The target is a sensor domain-containing protein from Mycobacteroides.

Target sequence: MATIYAPLRATSVRILGLLAAIMLAHTPAVAQADPSPRPIDTWLASIEEARQAADFPRLEPVEGTPVDAPQQDAPTTPNDCKAAFGQQAAYGSSSFTAFRSTTYRGFTDTEPGKPRGIVMITQSIGLYADHRAAQDALNLLAPSLTKCTELHDKLFDFTTSKPDPSTIKLVASFHTNALYKVKSSALVHVSVMGIPNSEQATQAILDRIASRIT

Starting minibinder sequence: MKKFKIEEVVPIAGLPFLHVIAKKGTTAEEVVRMLKEKKGIDAAILYQEKLDDGNLRLFIQDRRKELEGEVVEE

Structure prediction before any mutation:
Amino acid sequence: MATIYAPLRATSVRILGLLAAIMLAHTPAVAQADPSPRPIDTWLASIEEARQAADFPRLEPVEGTPVDAPQQDAPTTPNDCKAAFGQQAAYGSSSFTAFRSTTYRGFTDTEPGKPRGIVMITQSIGLYADHRAAQDALNLLAPSLTKCTELHDKLFDFTTSKPDPSTIKLVASFHTNALYKVKSSALVHVSVMGIPNSEQATQAILDRIASRIT
Amino acid sequence: MKKFKIEEVVPIAGLPFLHVIAKKGTTAEEVVRMLKEKKGIDAAILYQEKLDDGNLRLFIQDRRKELEGEVVEE
């Protein structure tokens, strides 16, 4: 997994043009070792909210979340299918200004010696410059996801629909539901896998997130 | 003979999964047992499907890697 991370700017950069050296020494970069919480950091559903929405108390945060950059897509995934399970293709086709994602995961109880199932919830938000930019990002997803379904690839066996112009719904086997939705200048994604109530849980989590986005 | 092949690692919802094809006659339980015994993998299954040729497709993740790296706070 590779995270795209903008490096901190070194203050030793020299500006050709005579007078900026003192300005560079006093740049805000020195003052901000640990940035203040951003509004986007407060919008996602908490682990307890996710547990309640899914009616699955054994959910736990996945190591390494929350993240502030979209996860990299696998190079072997067909291009039209990358946005079905990948974040870079879904959000990175347009210039977002901020991103945040968390993943929660749990395991079902089974009889001793029997395989456990996986329950997984992913939620992510990309902020764009304005509503039109967020809507454009959503509009680029729809034809790609439709082309993916036309491949009839068993790994990407889902259907898509648009309940309204700002929402894309995906339904797949193994109790998987996902929603993409534009709210204000944000593109929100929620997916729930592995539980029979995944549609209800996906909607509940999405509604919670959307209620917080201003 | 019971056998399977790990075809690739596939990201699903940003997490790596083992894409496994088990030969006809090998069950999901046997794959999980063999992964534990021979590779030390404590497997959980996201998805399984019987293919047209009778083989079994599985998407599997090692439970231990998740728990070992997790920071627990009260």

Every structure described here, and every gain, loss or tie in binding, is a computational estimate and not a measurement.

Is predicted binding diminished when the starting binder takes Val32Ile, Ala44Asp and Phe59Pro? Yes, and the starting design remains the incumbent. Val32, in the binder's helix, originally rests on target Pro115, while the strand residues Ala44 and Phe59 lie against the target's Phe107, Arg116 and Ile118, and its Leu155, respectively. The variant cannot be placed reliably, so its contacts are unknown. A charge beside hydrophobic groups and a proline within a strand are both plausible liabilities.

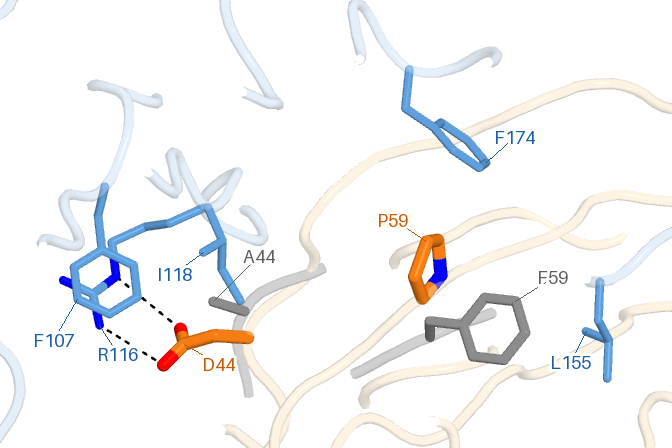
Ala44Asp and Phe59Pro near target Phe107, Arg116, Ile118, Leu155 and Phe174, with old side chains gray, new ones orange and target residues blue. The close-ups each come from a single predicted structure, whose polar contacts are dashed; the text follows the consensus of the predictions, so the two can differ.

If we swap in Glu29Asp, Leu46Phe and Arg63His, is the binder expected to hold on any differently? Yes, its predicted hold weakens. In the incumbent, helix residue Glu29 forms a salt bridge with target Lys114, strand residue Leu46 fits against target Ile118, Phe174 and Met193, and loop residue Arg63 touches target Phe107 and Arg116. No dependable pose emerges. Phenylalanine may crowd position 46, but the three effects cannot be separated.

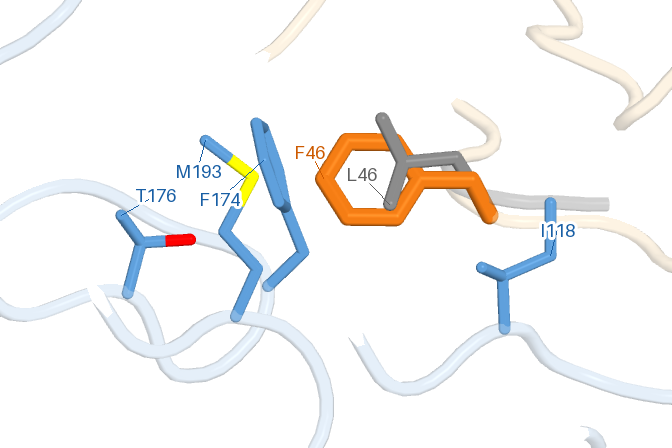
Leu46Phe near target Ile118, Phe174, Thr176 and Met193, with the variant laid onto the earlier pose.

What impact does Arg63Glu have on computed binding strength? It increases, and this variant becomes the incumbent. Arg63 puts a positive charge close to the target's positive Arg116. Glu63 forms a salt bridge with that residue and still touches target Phe107, in a shifted pose. Exchanging repulsion for attraction is the likely source of the gain.

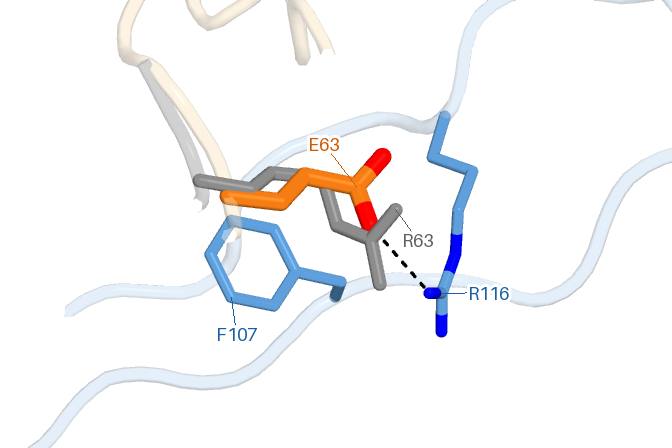
Arg63Glu beside target Phe107 and Arg116.

Is the variant with Ala28Asn, Glu29Leu and Gln61Leu predicted to bind more tightly or more loosely than the incumbent? Far more loosely. Helix residue Ala28 has no lasting target contact, but Glu29 pairs with target Lys114, and Gln61, on the fourth strand, hydrogen-bonds to target Arg105. Leucine side chains can make neither interaction, which may explain the loss, although the variant's placement is too uncertain to inspect.

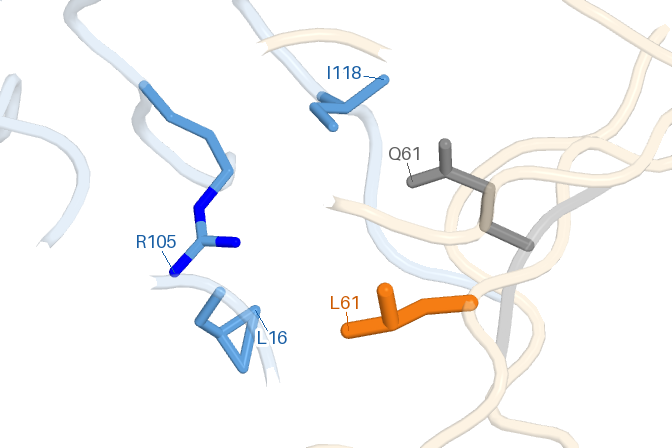
Gln61Leu near target Leu16, Arg105 and Ile118.

If Glu29Asp, Glu63Asn and Glu70Pro were made, would the result be a stronger or weaker binder in the prediction? Much weaker, and no trustworthy pose is found. Aspartate shortens the side chain that reaches target Lys114, and asparagine removes the charge that pairs with target Arg116. Loop residue Glu70 has no stable contact to lose, though proline restricts the backbone. Any of these could contribute.

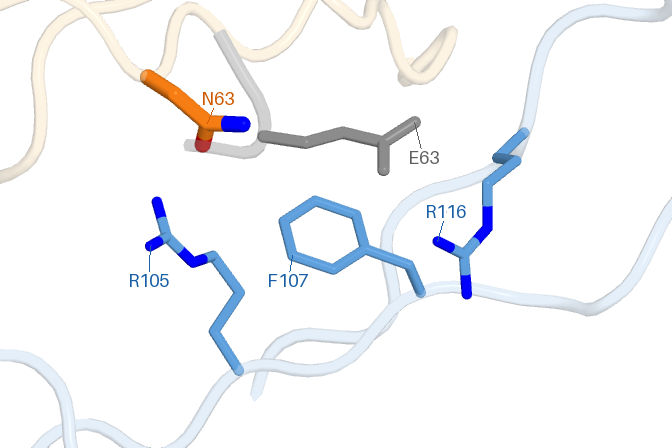
Glu63Asn near target Arg105, Phe107 and Arg116, with the variant overlaid on the earlier pose.

Is predicted binding diminished in the variant with Glu63Phe and Leu67His? No, it is about the same, and the incumbent stays. Phe63 gives up the salt bridge but lies against both Phe107 and Arg116 of the target. Loop position 67 loses a faint contact with target Arg105, and binder Tyr47 gains a hydrogen bond to target Ser173. An aromatic ring can pack well against arginine, so these gains may offset the lost charge pair.

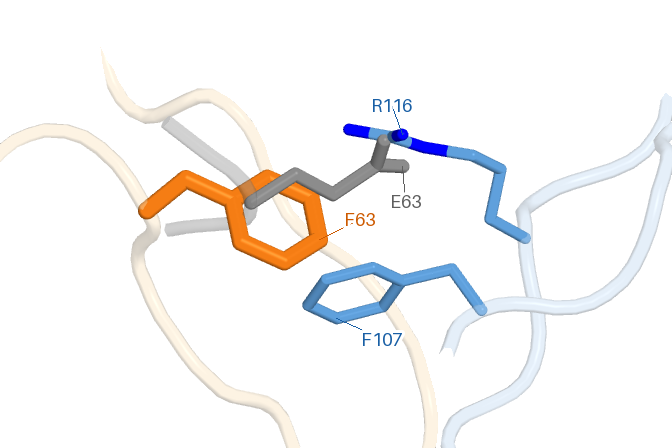
Glu63Phe beside target Phe107 and Arg116.

With Pro11Arg, Val32Gln and Leu46Glu swapped in, does the modelled hold on the target change? Yes, it becomes far weaker. The original residues make nonpolar contacts with the target: Pro11, on the first strand, with Ala74, Val32 with Pro115, and Leu46 with Ile118. All three replacements are polar or charged and probably suit these surfaces poorly, but there is no reliable pose to show which matters most.

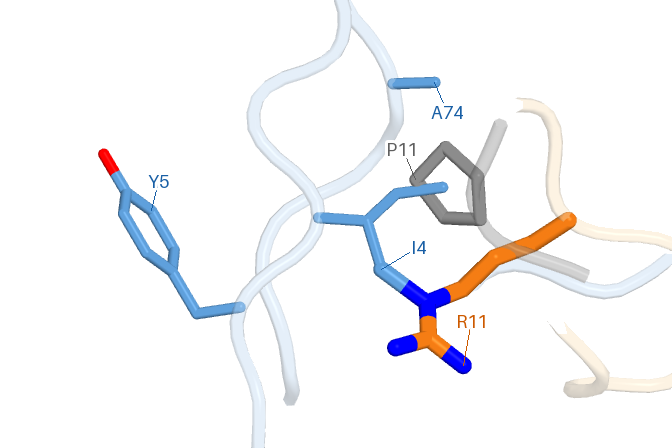
Pro11Arg near target Ile4, Tyr5 and Ala74.

How does Ile45Phe affect predicted binding strength? It decreases. Like isoleucine, Phe45 rests on target Pro115 and keeps the third strand's backbone hydrogen bonds to target Arg116 and Ile118. However, the pose shifts: Ala44 loses target Ile118, and binder Glu63 loses both target Phe107 and its salt bridge to Arg116. The larger ring seems to be accommodated at the expense of contacts elsewhere.

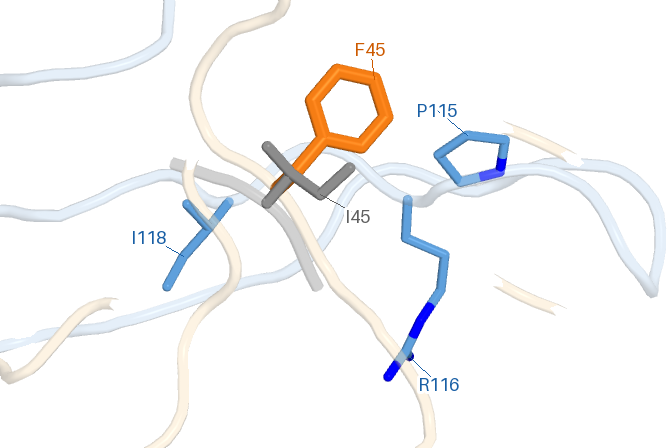
Ile45Phe beside target Pro115, Arg116 and Ile118.

Would you expect the variant with Glu8Gln, Tyr47Lys and Phe59Ile to bind more tightly or more loosely than the incumbent? More tightly, by prediction, and all three substitutions carry forward. On the first strand, Gln8 turns a marginal contact with target Thr76 into a hydrogen bond. On the third, Lys47 keeps tyrosine's contact with target Phe174 and adds a salt bridge to target Asp157. Ile59 only grazes target Leu155, while binder Arg57 gains contact with target Lys154. The new polar interactions plausibly outweigh the reduced packing at 59.

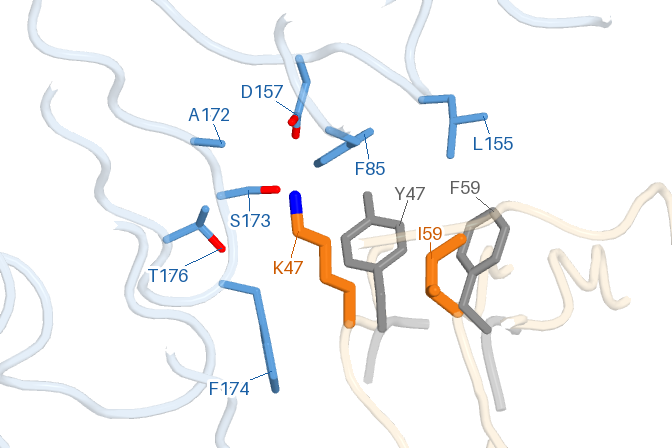
Tyr47Lys and Phe59Ile with nearby target residues, including Leu155, Asp157, Ser173 and Phe174.

Would Pro11Phe and Ala13Asn make the predicted binder stronger or weaker? Stronger, and this is the new incumbent. Phe11 takes over proline's contact with target Ala74. Loop residue Ala13 simply touches target Thr122, whereas Asn13 also hydrogen-bonds to the target's Thr122 and Ser191 and makes a backbone hydrogen bond with its Phe85. Binder Arg57 also settles against target Leu155. An amide suits those two hydroxyl groups, though its share of the gain cannot be separated from that of Phe11.

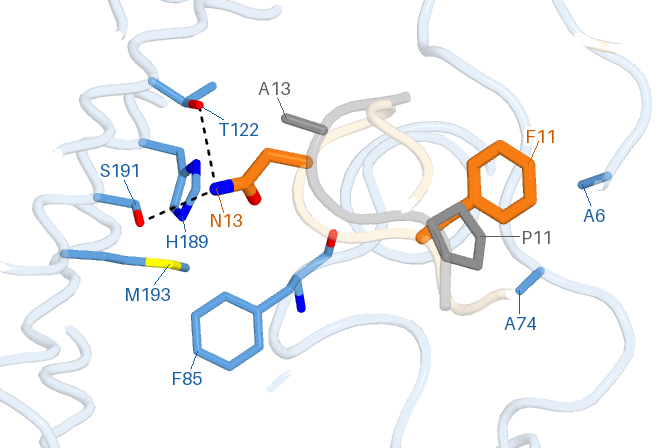
Ala13Asn and Pro11Phe with nearby target residues, including Ala74, Phe85, Thr122 and Ser191.

Do Leu18Met, Glu49Gln and Val72Ile diminish computed binding? No, it is essentially unchanged, and they are not kept. Positions 18 and 72 make no steady target contact in either form. On the third strand, Gln49 removes a negative charge near target Asp157, touches target Lys154 and hydrogen-bonds to its backbone. The pose shifts, though, and binder Lys47 loses a hydrogen bond to target Ser173, perhaps cancelling the benefit.

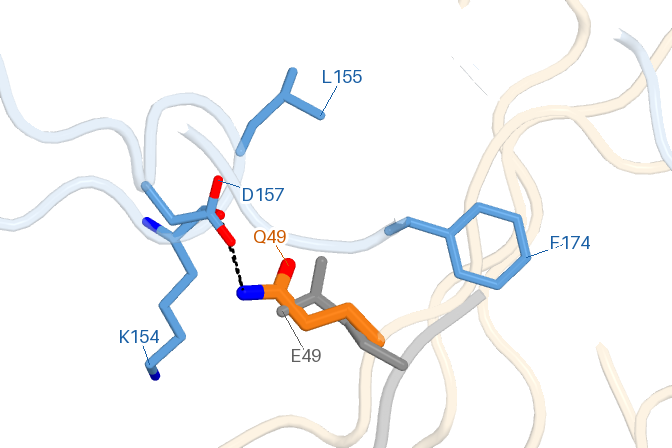
Glu49Gln near target Lys154, Leu155, Asp157 and Phe174.

If we swap in Ile45Val, Leu46Lys and Lys47Tyr, does the binder hold on any differently in the model? Yes, its predicted hold is far poorer. In the incumbent, this stretch pairs with the target's backbone and contacts its Pro115, Ile118, Met193, Asp157, Ser173 and Phe174. The variant adopts a different pose, with Val45 making no lasting contact, Lys46 brushing target Met1 and Tyr47 resting on it. A charge at the hydrophobic position 46 is a reasonable suspect, though it is not tested alone.

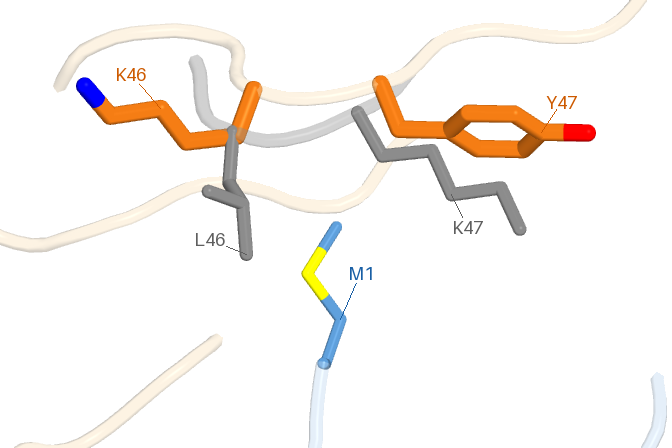
Lys47Tyr and Leu46Lys near target Met1, with the old binder laid onto the new pose.

What is the impact of Glu29Asp, Leu51Phe and Glu68Tyr on predicted binding strength? It falls. Position 29 trades contact with target Pro115 for a salt bridge to target Lys114, while strand position 51 and loop position 68 remain without steady contacts. Binder Phe17 and Glu49 gain contacts with target Ile118 and Lys154, respectively, but binder Asp52 loses its salt bridge to Lys154. These mixed changes do not clearly explain the decline.

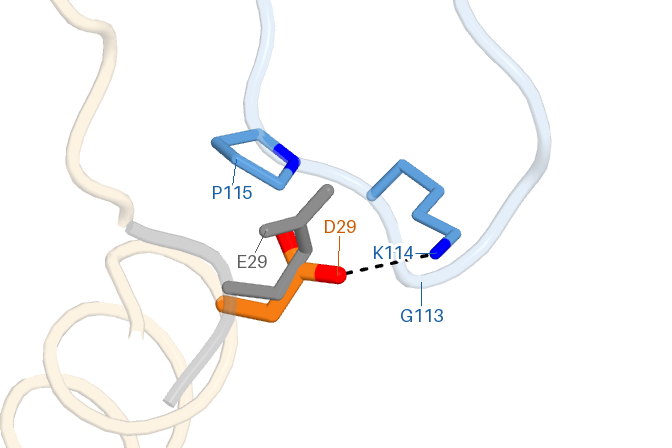
Glu29Asp near target Gly113, Lys114 and Pro115.

Is the Lys50Glu variant computed to bind more tightly or more loosely than the incumbent? Neither; it is predicted to bind about as well and is set aside. Lys50, on the third strand, has no consistent target contact, and Glu50 only skims target Lys154. The charge reversal probably lies too far from the interface to matter.

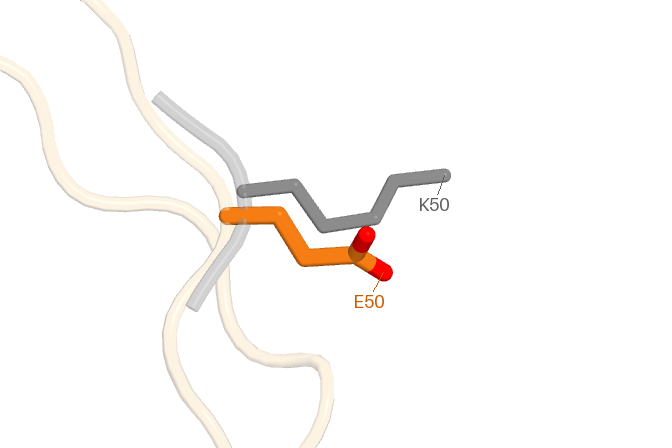
Lys50Glu, with no target residue close enough to be drawn.

If Leu15Lys, Gln61Phe and Glu63Leu were made, would you predict a stronger or weaker binder? A much weaker one. On the second strand, Lys15 keeps leucine's contact with target Val62 and adds target Thr103. Phe61 packs against target Arg105 and Ile118 but forfeits the hydrogen bond to Arg105, and Leu63 loses target Phe107 and Arg116. The pose shifts, parting Ala44 from target Ile118 and Asp52 from target Lys154. The added packing apparently cannot replace the lost interactions.

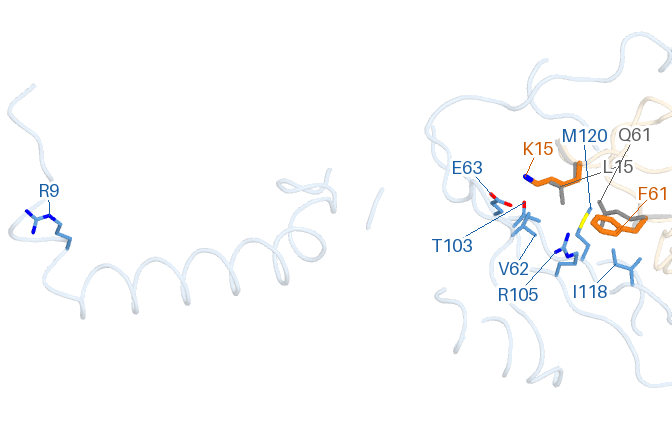
Leu15Lys and Gln61Phe with nearby target residues, including Val62, Thr103, Arg105, Ile118 and Met120.

Is modelled binding diminished by Leu18Val, Glu63Asn and Glu74Arg? Yes, it is. Positions 18 and 74 have no steady target contact before or after. Asn63 still touches target Phe107 but makes no salt bridge to target Arg116, while binder Phe17 gains contact with target Ile118. The missing charge pair is the most visible explanation, since asparagine lacks the broad ring that may compensate in Phe63.

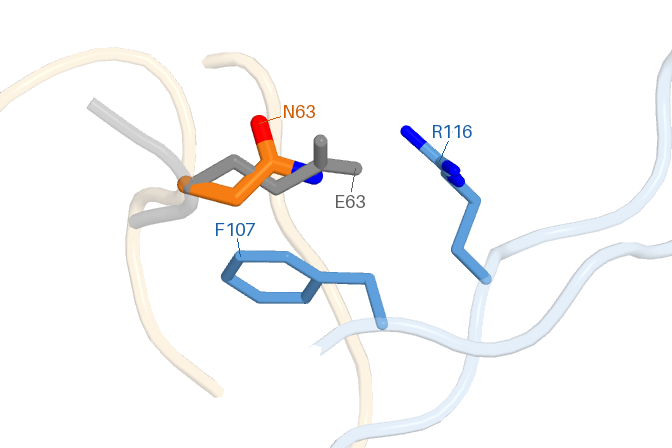
Glu63Asn beside target Phe107 and Arg116.

Does swapping in Ala43Val, Ala44Met and Gly69Phe alter the predicted hold on the target? Yes, it drops sharply, leaving no credible pose. In the incumbent, Ala43 lightly touches target Pro115, Ala44 sits against target Phe107 and Ile118, and loop residue Gly69 makes no regular contact. Larger side chains at 43 and 44 may keep the third strand from approaching the target's backbone, though losing glycine's flexibility could also matter.

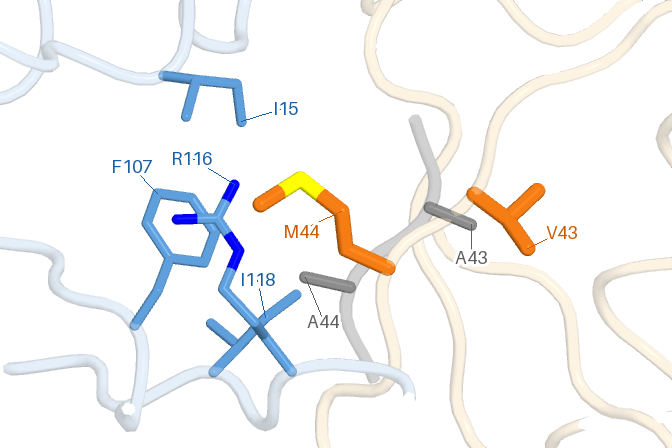
Ala44Met and Ala43Val near target Ile15, Phe107, Arg116 and Ile118.

What impact do Val9Leu, Val10Ile and Arg57Met have on computed binding strength? It increases, and all three are kept. On the first strand, position 9 trades contact with target Tyr5 for a light touch on Thr76, and Ile10 packs against target Leu155, which valine scarcely reaches. On the fourth, Met57 retains contact with target Lys154 and Leu155 but loses arginine's hydrogen bond to the Lys154 backbone. Binder Lys47 now bonds to that backbone, while Asp52 loses its salt bridge to Lys154. Better nonpolar cover of Leu155 and less positive charge beside Lys154 may both help.

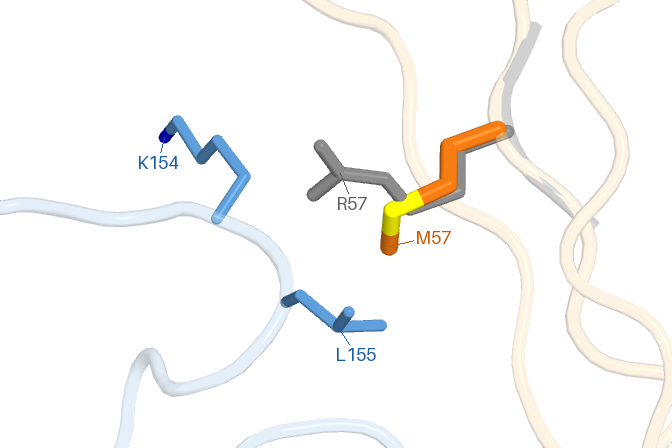
Arg57Met beside target Lys154 and Leu155.

This last variant is the best overall, predicted to bind far better than the starting design and with a confidently modelled interface. It carries Glu8Gln, Val9Leu, Val10Ile, Pro11Phe, Ala13Asn, Tyr47Lys, Arg57Met, Phe59Ile and Arg63Glu.

Final sequence: MKKFKIEQLIFINGLPFLHVIAKKGTTAEEVVRMLKEKKGIDAAILKQEKLDDGNLMLIIQDERKELEGEVVEE

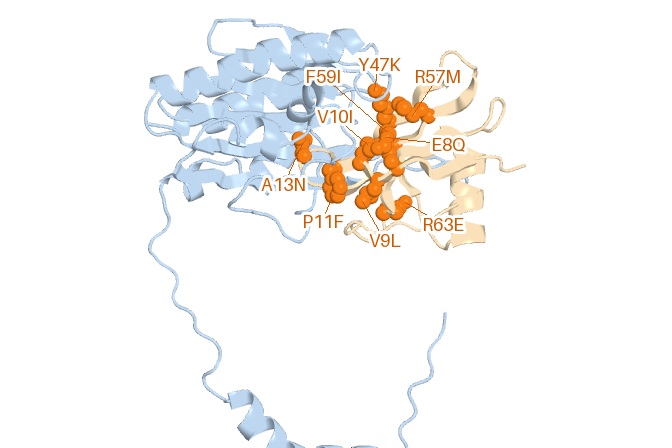
The final complex, with the target pale blue, the binder pale orange and side chains that differ from the start as orange spheres.

For this target, the predictions favor a binder strand that pairs with the backbone of target Arg116 and Ile118, with small Ala44, isoleucine at 45 and leucine at 46. They favor hydrophobic side chains nearby: binder Ile12, Leu15 and Phe17 share target Met120, Phe11 rests on target Gln72 and Ala74, Val32 meets target Pro115, and Ile10, Met57 and Ile59 cover target Leu155.

Around this core, they favor matched polar groups: Gln8 for target Thr76, Asn13 for target Ser191 and the Phe85 backbone, Lys47 for the target's Lys154 backbone and Phe174, Gln61 for target Arg105, and binder Glu63 for target Arg116. Phenylalanine also appears tolerated at 63.

The clearest things to avoid, each tested alone, are arginine at 63 and phenylalanine at 45. The predictions also disfavor charge at 44 or 46, extra bulk at 43 and 44, and replacing Glu29 or Gln61, though that evidence comes only from combined substitutions.